Our target is a type III secretion system chaperone from a Candidatus Competibacteraceae bacterium, and the chain shown may be only one domain of it: MSKSHMQHLTDELGDAIGLPDLALDEKDFVCIVSEDGVVLNLDYFEDEDTLVMYTTVGEIPDDKRLKLYQEMLRANFFWETTAGATLCLDPEIDLALLMANVTVADMSLPQLMNILDHFTKLAWAWSDRIRALIGEQQDAAERPVQAEQAPGMFDPSRLA
The starting binder is a 64-residue minibinder: MKLEDLLQALEEKGASPSESHYALEKFLKQKLREGAPEEELKAALEAYKQAAQNYRDHVYDANR

Predicted structure:
Amino acid sequence: MSKSHMQHLTDELGDAIGLPDLALDEKDFVCIVSEDGVVLNLDYFEDEDTLVMYTTVGEIPDDKRLKLYQEMLRANFFWETTAGATLCLDPEIDLALLMANVTVADMSLPQLMNILDHFTKLAWAWSDRIRALIGEQQDAAERPVQAEQAPGMFDPSRLA
Amino acid sequence: MKLEDLLQALEEKGASPSESHYALEKFLKQKLREGAPEEELKAALEAYKQAAQNYRDHVYDANR
């Protein structure tokens, strides 16, 4: 498979998202920041014609470790809720990441853009999930819950 | 905190590639949320790219 195809896709992607200088560096790496602030890392492996993407989604607090590990493992089940991406742990620190890979062969720009858009939205959602579990009271103060988005949420300080 | 201060702190503590990668990612996100000047964002992004490269090299070497 051809590195030149991936280079052309990267050029086209840059033009499409308003980053005209976007290009693979000398190690076949490129970094993009989404509108939501997701820092997206893209590694191209020429020998496998594979694009690997990854981003961090948050630190795992000690007192939520079992709960979050279980949720991540269950979310990975047949990749149904992760759309082919995988929730992982950093090998050294208790940090959660979202990772995926795709074969670049015959990939069009619209297919690539759809994959990246979905990946960054999923990463943001998991980052928000982890923040919510760490400090629901603190996270709620930063991001007020809207009724149509979180119908099951309630304020536990309002006891009858 | 300024980028130079963060880089020095990471060096002094002997931060691992994982620690540096995540710290610089958070710094970049903070600068984006602040609406920092383009020059600062570019410097933060370049520092992050270097940390991400070191992180990838470290992680791939861990499979030896």

The structures here are models and every change in binding is judged by computation; none of it has been measured in the lab. The site on the target is mostly a strand surface, with nonpolar F29, C31, V33, V39, F45, L95 and L97 set among polar N41, D43, Y54, T56 and E59. Loops frame it: D25 to K27 on one side, the acidic stretch D90, P91, E92, I93 on another, and L159 and A160 near the chain's end.

The binder meets this surface with helices 2 and 3. On helix 2, binder S18 hydrogen-bonds to the target's D90 and E92, Y22 lies over T56, E59 and L95, E25 hydrogen-bonds to T56, and K29 and L32 cover V39 and V33. On helix 3, binder Y48 covers C31, V39 and N41 and hydrogen-bonds to N41, K49 and A52 touch C31 and F29, R56 forms a salt bridge with D43, and D57 forms one with K27. Y55 and H58 hydrogen-bond to D90 and E92, while Y60 rests against F45.

The first step is E46A, on helix 3 of the binder, and the variant is annotated as affinity-preserving by prediction. E46 has no steady contact with the target, and neither does the alanine. The likely reason is simply that this side chain points away from the interface. The starting design remains the best design so far.

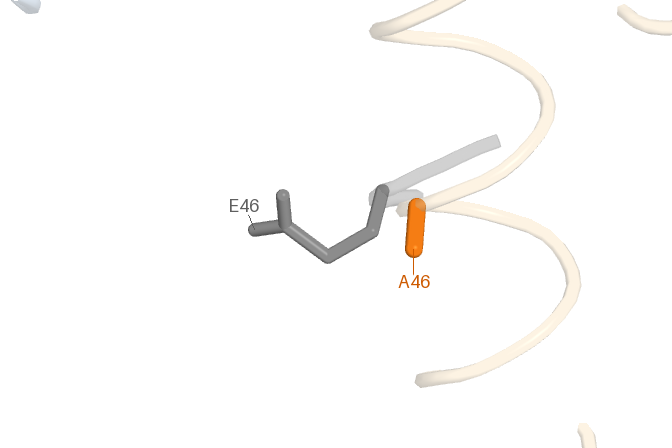
Close-up of E46A, with the old side chain in gray and the new one in orange; target residues would be blue, but none is close enough to be drawn. Here and below, any dashes link polar atoms that lie close in one sampled model; a bond that most other predictions lack is treated as absent in the text.

The next step is H21W, on helix 2, and the mutation likely favors complex formation, with a plain predicted gain. The histidine only grazes the target's N41 and T56, whereas the tryptophan lies against Y54, T56 and L97. A large aromatic side chain probably suits this mixed aromatic and nonpolar patch better. W21 is carried forward in the new best design so far.

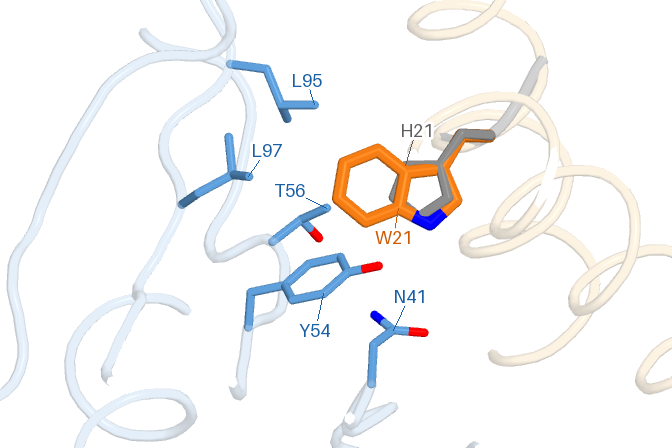
Close-up of H21W beside target residues N41, Y54, T56, L95 and L97.

Three mutations come together in the next step: S18H and W21K on helix 2, and Q53H on helix 3. Model output for the trio is binding about level with the best design so far, which stays. H18 keeps the hydrogen bonds to the target's D90 and E92, and H53 gains one to D25 along with contact to F29. K21, however, gives up most of what W21 touched. Gains and losses may offset each other, but the three are not separated.

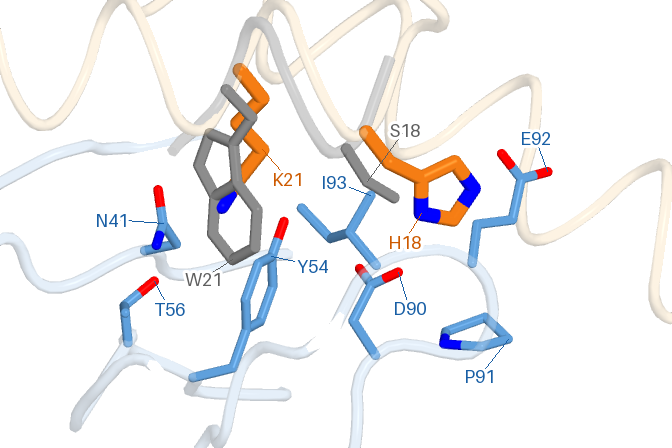
Close-up of S18H and W21K beside target residues N41, Y54, T56, D90, P91, E92 and I93.

So here's the deal with the S18Y variant, a single mutation at the start of helix 2: it is predicted to bind the target far worse. S18 hydrogen-bonds to the target's D90 and E92. The tyrosine still lies against D90, P91, E92 and I93, but those hydrogen bonds are gone, as is the one from binder S16 to E92. The inference is that contact from a bulky ring doesn't make up for lost polar pairing with an acidic loop. The best design so far keeps S18.

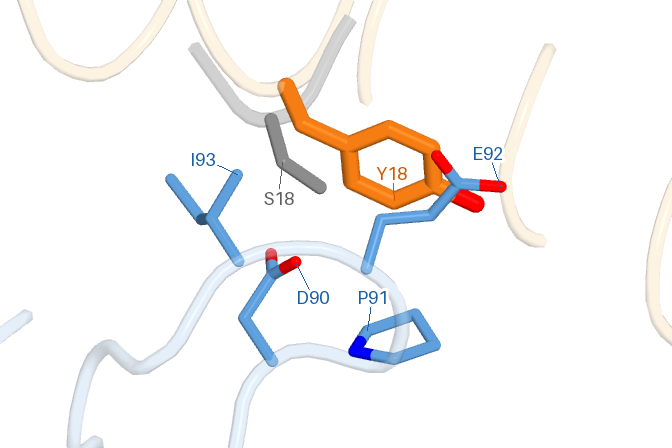
Close-up of S18Y beside target residues D90, P91, E92 and I93.

P17I, S18E and K49M are tried together next, and the variant is annotated as affinity-lowering by prediction. E18 loses the serine's hydrogen bonds and brings a negative charge close to the target's D90, so repulsion is a likely contributor. I17 has no steady contact, and M49 still touches C31 as the lysine does. The modelled pose also shifts, so the blame can't be pinned on one mutation. The best design so far is unchanged.

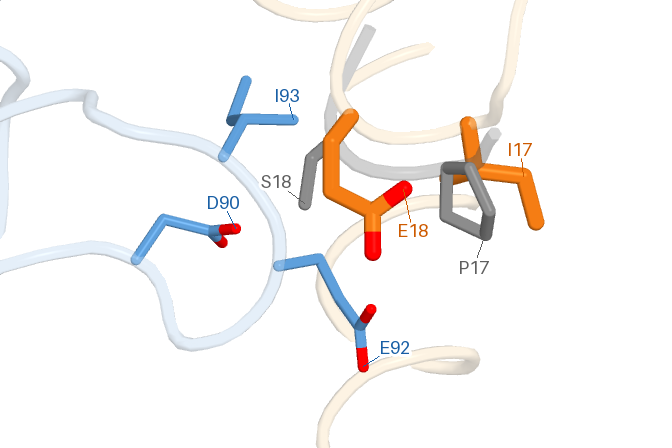
Close-up of S18E and P17I beside target residues D90, E92 and I93.

The next step is W21F, which likely leaves complex formation unaffected. The phenylalanine keeps contact with the target's Y54 and T56 but no longer reaches L97, and the backbone hydrogen bond from binder S18 to E92 disappears. An aromatic ring of either size seems to serve here, and the loss of L97 carries no visible predicted cost. W21 stays in the best design so far.

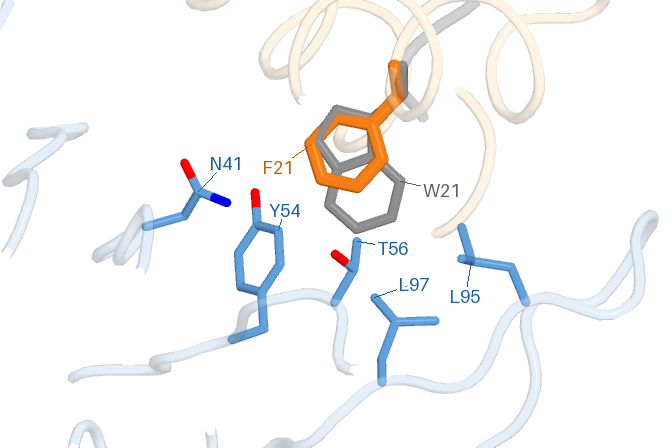
Close-up of W21F beside target residues N41, Y54, T56, L95 and L97.

S16V, S18A and E25F follow as a set, all at or near helix 2. Model output is impaired binding to the target. V16 and A18 can't make the side-chain hydrogen bonds that the serines make to D90 and E92, and F25 keeps its contact with V39 and T56 but loses the hydrogen bond to T56. The shared theme is polar partners left unsatisfied, which is probably costly, though the pose shifts too and no mutation is tested alone. The set is not carried forward.

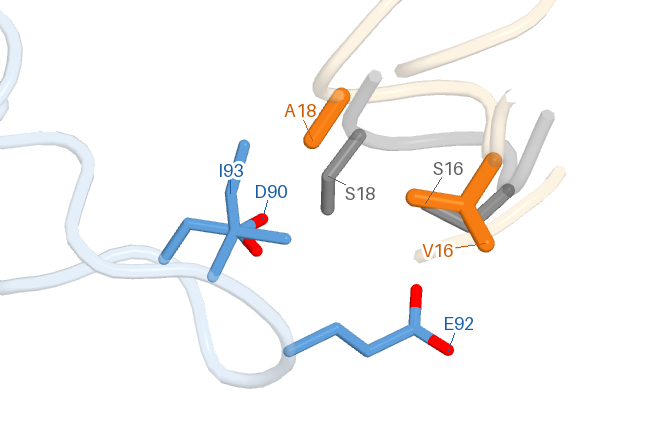
Close-up of S18A and S16V beside target residues D90, E92 and I93.

So here's the deal with the S16Q, E25Y, L32A variant: it is predicted to bind the target far worse. Y25 keeps everything E25 has, including the hydrogen bond to T56, and Q16 swaps a hydrogen bond to E92 for simple contact. A32 is the clearest loss, since it hardly reaches the target's V33, which L32 covers. Lost nonpolar bulk there may be part of the reason, but the set doesn't isolate it. The best design so far holds.

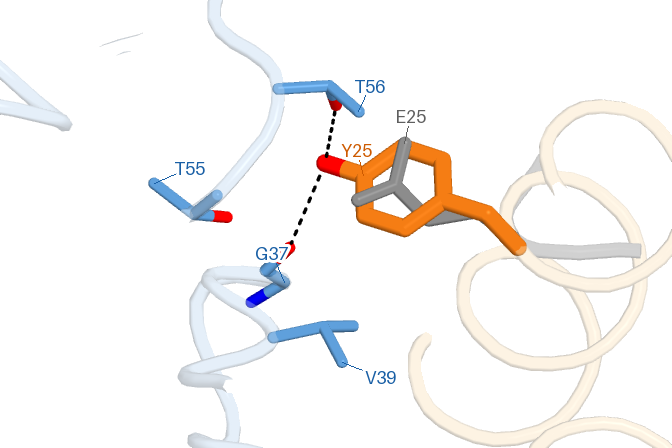
Close-up of E25Y beside target residues G37, V39, T55 and T56.

The next step combines K29E on helix 2 with L41Q and Y48E on helix 3, and the variant is annotated as strongly affinity-lowering by prediction. E48 loses the broad contact and hydrogen bond that Y48 makes at the target's C31, V39 and N41, and E29 loses the lysine's contact with V39. Q41 picks up a contact with P151. Short, charged side chains probably suit the nonpolar part of this patch poorly. The pose shifts as well, and the best design so far stays put.

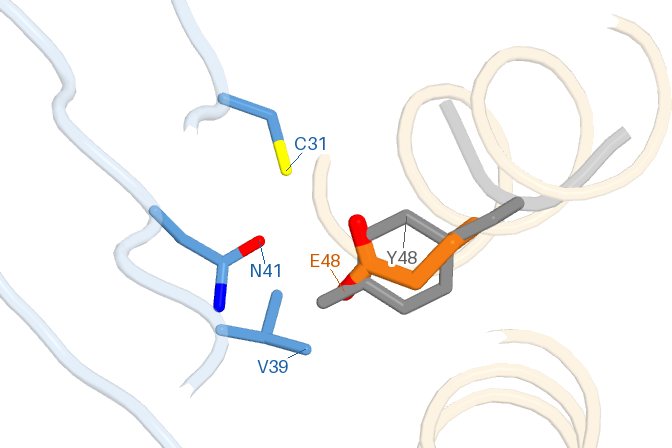
Close-up of Y48E beside target residues C31, V39 and N41.

L32Y, Y48F and H58A are next, and together they likely leave complex formation unaffected. Y32 still covers the target's V33, and F48 still covers C31, V39 and N41, though without the hydrogen bond to N41. A58 drops the hydrogen bond to E92. This suggests that aromatic contact at position 48 matters more than its hydroxyl, with the caution that the three move together. The best design so far is kept.

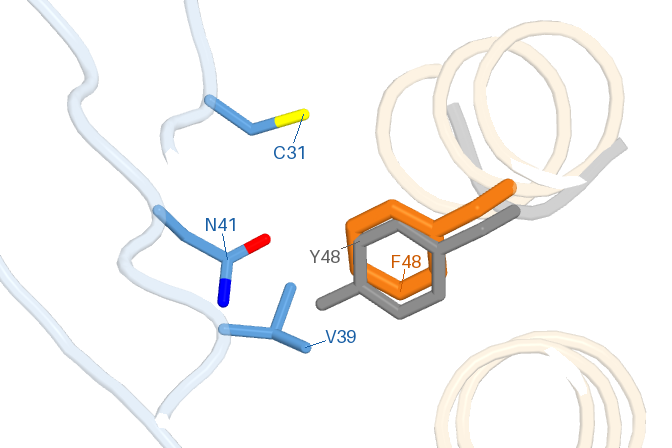
Close-up of Y48F beside target residues C31, V39 and N41.

Q53H, Y60L and A62M, all on helix 3, make up the next step. Model output is improved binding to the target, by a plain margin. H53 adds a hydrogen bond to D25 and contact with F29 while keeping K27. L60 rests on F45 as the tyrosine does, and M62 reaches P91 and E92, where the alanine has no steady contact. Binder S16 and S18 lose their hydrogen bonds to E92, but S18 keeps the one to D90. The new contacts plausibly outweigh the losses, and the credit belongs to the set. All three mutations join W21 in the new best design so far.

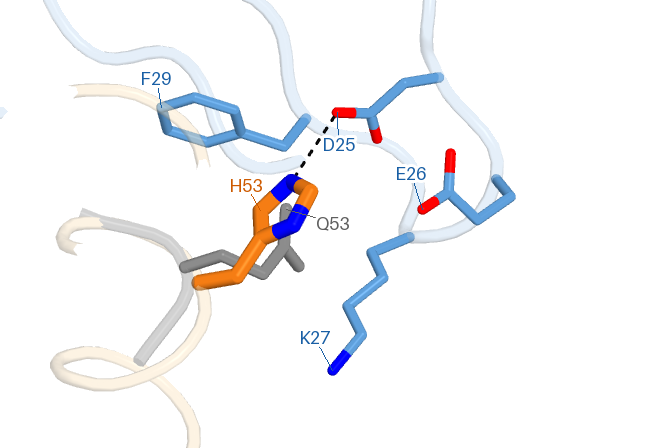
Close-up of Q53H beside target residues D25, E26, K27 and F29.

So here's the deal with the S16E, S18Y, L45E variant: it is predicted to bind the target far worse. Y18 keeps contact with I93 but loses the hydrogen bond to D90, much as tyrosine does when tried there alone. E16 has no steady contact, and E45 trades the leucine's nonpolar contact with L159 and A160 for C31. Lost polar pairing at D90 is a likely contributor, but L45E may add its own cost. The best design so far is unchanged.

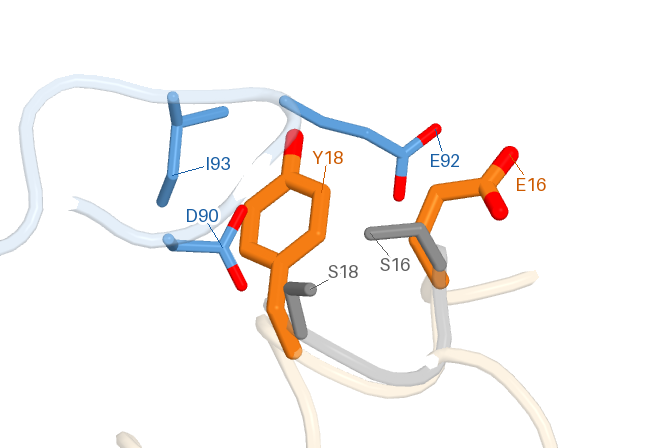
Close-up of S18Y and S16E beside target residues D90, E92 and I93.

E25D, K49L and R56I come together next, and the variant is annotated as affinity-lowering by prediction. D25 of the binder, one carbon shorter than the glutamate, keeps the hydrogen bond to T56 but loses V39. L49 moves from C31 to F29. I56 can't form the salt bridge that R56 makes with the target's D43, and that lost charge pairing is a reasonable suspect, though not an isolated one. R56 stays in the best design so far.

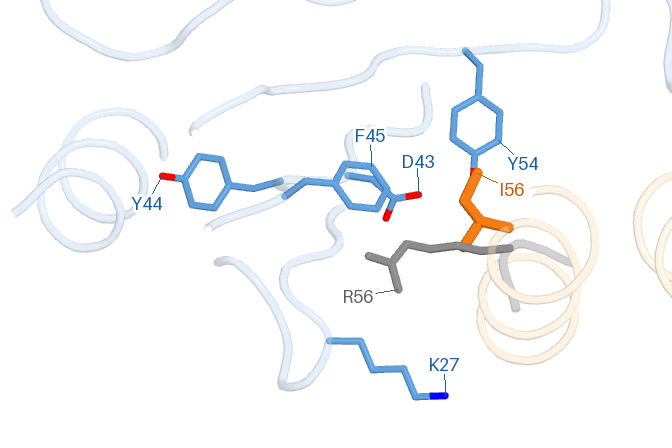
Close-up of R56I beside target residues K27, D43, Y44, F45 and Y54.

The next step is A44V, on helix 3, and it likely leaves complex formation unaffected. Neither side chain has a steady contact with the target. Binder L45 next door loses its contact with A160, with no visible predicted penalty. The position is probably too far from the target to matter much, and the best design so far keeps A44.

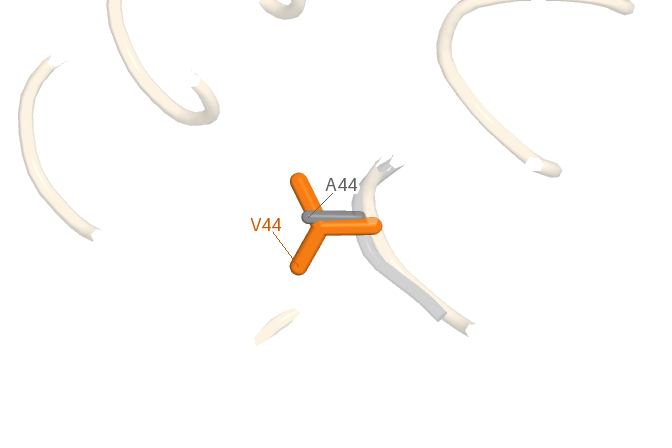
Close-up of A44V, with no target residue close enough to be drawn.

Y55K, R56H and D57W change three neighbors on helix 3. Model output is strongly impaired binding to the target. K55 actually gains a salt bridge with D90, but H56 loses all steady contact, including the salt bridge to D43, and W57 loses the one to K27. Two broken charge pairs are the likeliest reason, and they can't be weighed separately. The best design so far keeps all three original residues.

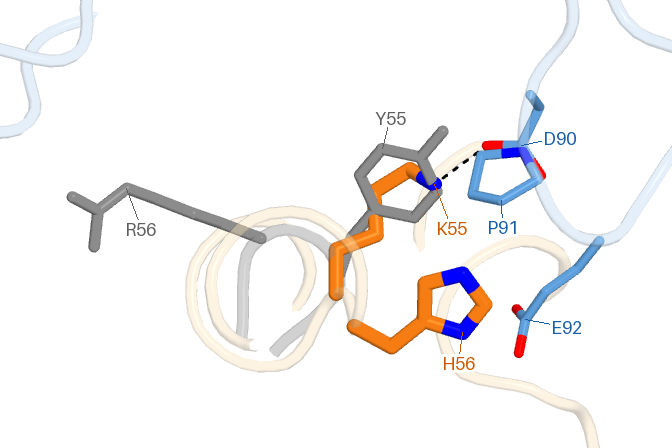
Close-up of R56H and Y55K, with the old binder laid onto the new pose, beside target residues D90, P91 and E92.

So here's the deal with the D61E variant, on helix 3: it is predicted to bind the target about the same. Neither acid has a steady contact with the target. Elsewhere, binder R56 gains a hydrogen bond to the backbone of K27 and L45 loses A160. Keeping the same charge at a spot away from the interface probably changes little. D61 stays.

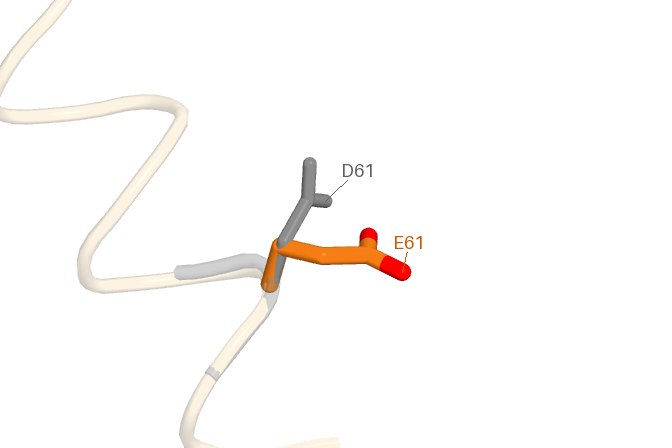
Close-up of D61E, with no target residue close enough to be drawn.

The next step is L28E, on helix 2, and the variant is annotated as affinity-lowering by prediction. L28 only brushes the target's V33, V39 and L159, and E28 only brushes V33. Binder S16 and S18 regain hydrogen bonds to E92, yet L32 loses V33 and L45 loses A160. Placing a charge among nonpolar neighbors is the likely problem. L28 stays in the best design so far.

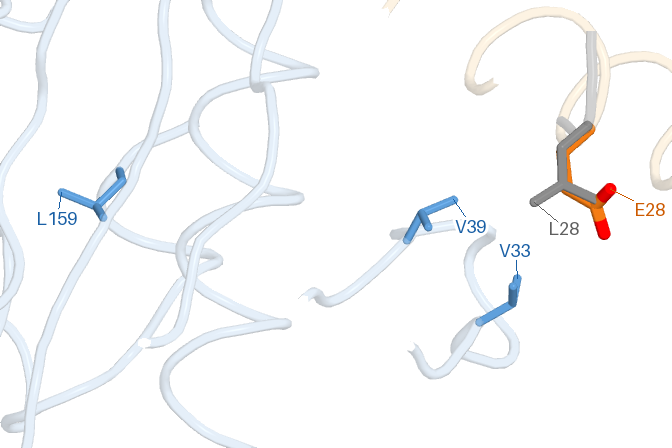
Close-up of L28E beside target residues V33, V39 and L159.

The overall best is therefore the design carrying H21W, Q53H, Y60L and A62M, which is predicted to bind better than the starting design: MKLEDLLQALEEKGASPSESWYALEKFLKQKLREGAPEEELKAALEAYKQAAHNYRDHVLDMNR

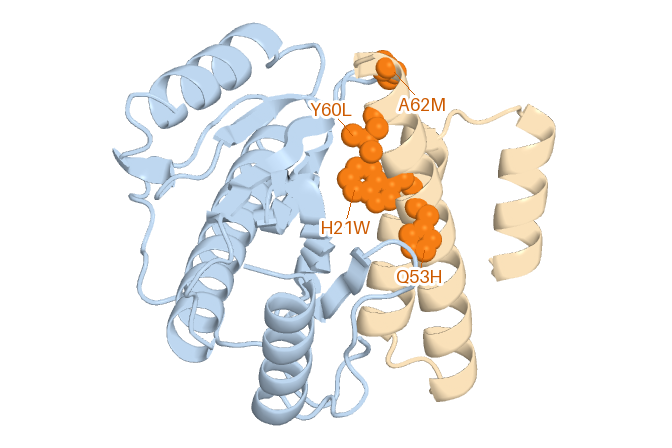
The whole final complex, with the target in pale blue, the binder in pale orange and the side chains that differ from the start as orange spheres.

What this target wants, as far as the predictions favor anything, is a binder that matches its surface patch by patch. Facing D90, position 18 favors a small side chain that can hydrogen-bond. Tyrosine there is predicted to be costly even alone, glutamate and alanine appear only in weaker sets, and histidine, which keeps the hydrogen bonds, appears in a neutral one. Facing Y54 and T56, position 21 favors an aromatic: tryptophan improves on histidine, phenylalanine holds level, and lysine is tolerated only alongside other changes.

Over C31, V33 and V39, the predictions favor nonpolar or aromatic cover. Position 28 should stay uncharged, position 48 seems to want an aromatic ring with or without a hydroxyl, and position 32 seems to want bulk, with the last two resting on combined mutations. E25 is best left alone, since each set that replaces it is predicted to do worse, though none tests it singly. R56 and D57 are worth keeping for their charge pairs with D43 and K27, again on combined evidence. At the edges, H53, L60 and M62 are favored as a group. Positions 44, 46 and 61 lie away from the target and tolerate the mild changes tried. The main things to avoid are extra negative charge near D90 or the nonpolar strands, and bulk at position 18 that costs its hydrogen bond.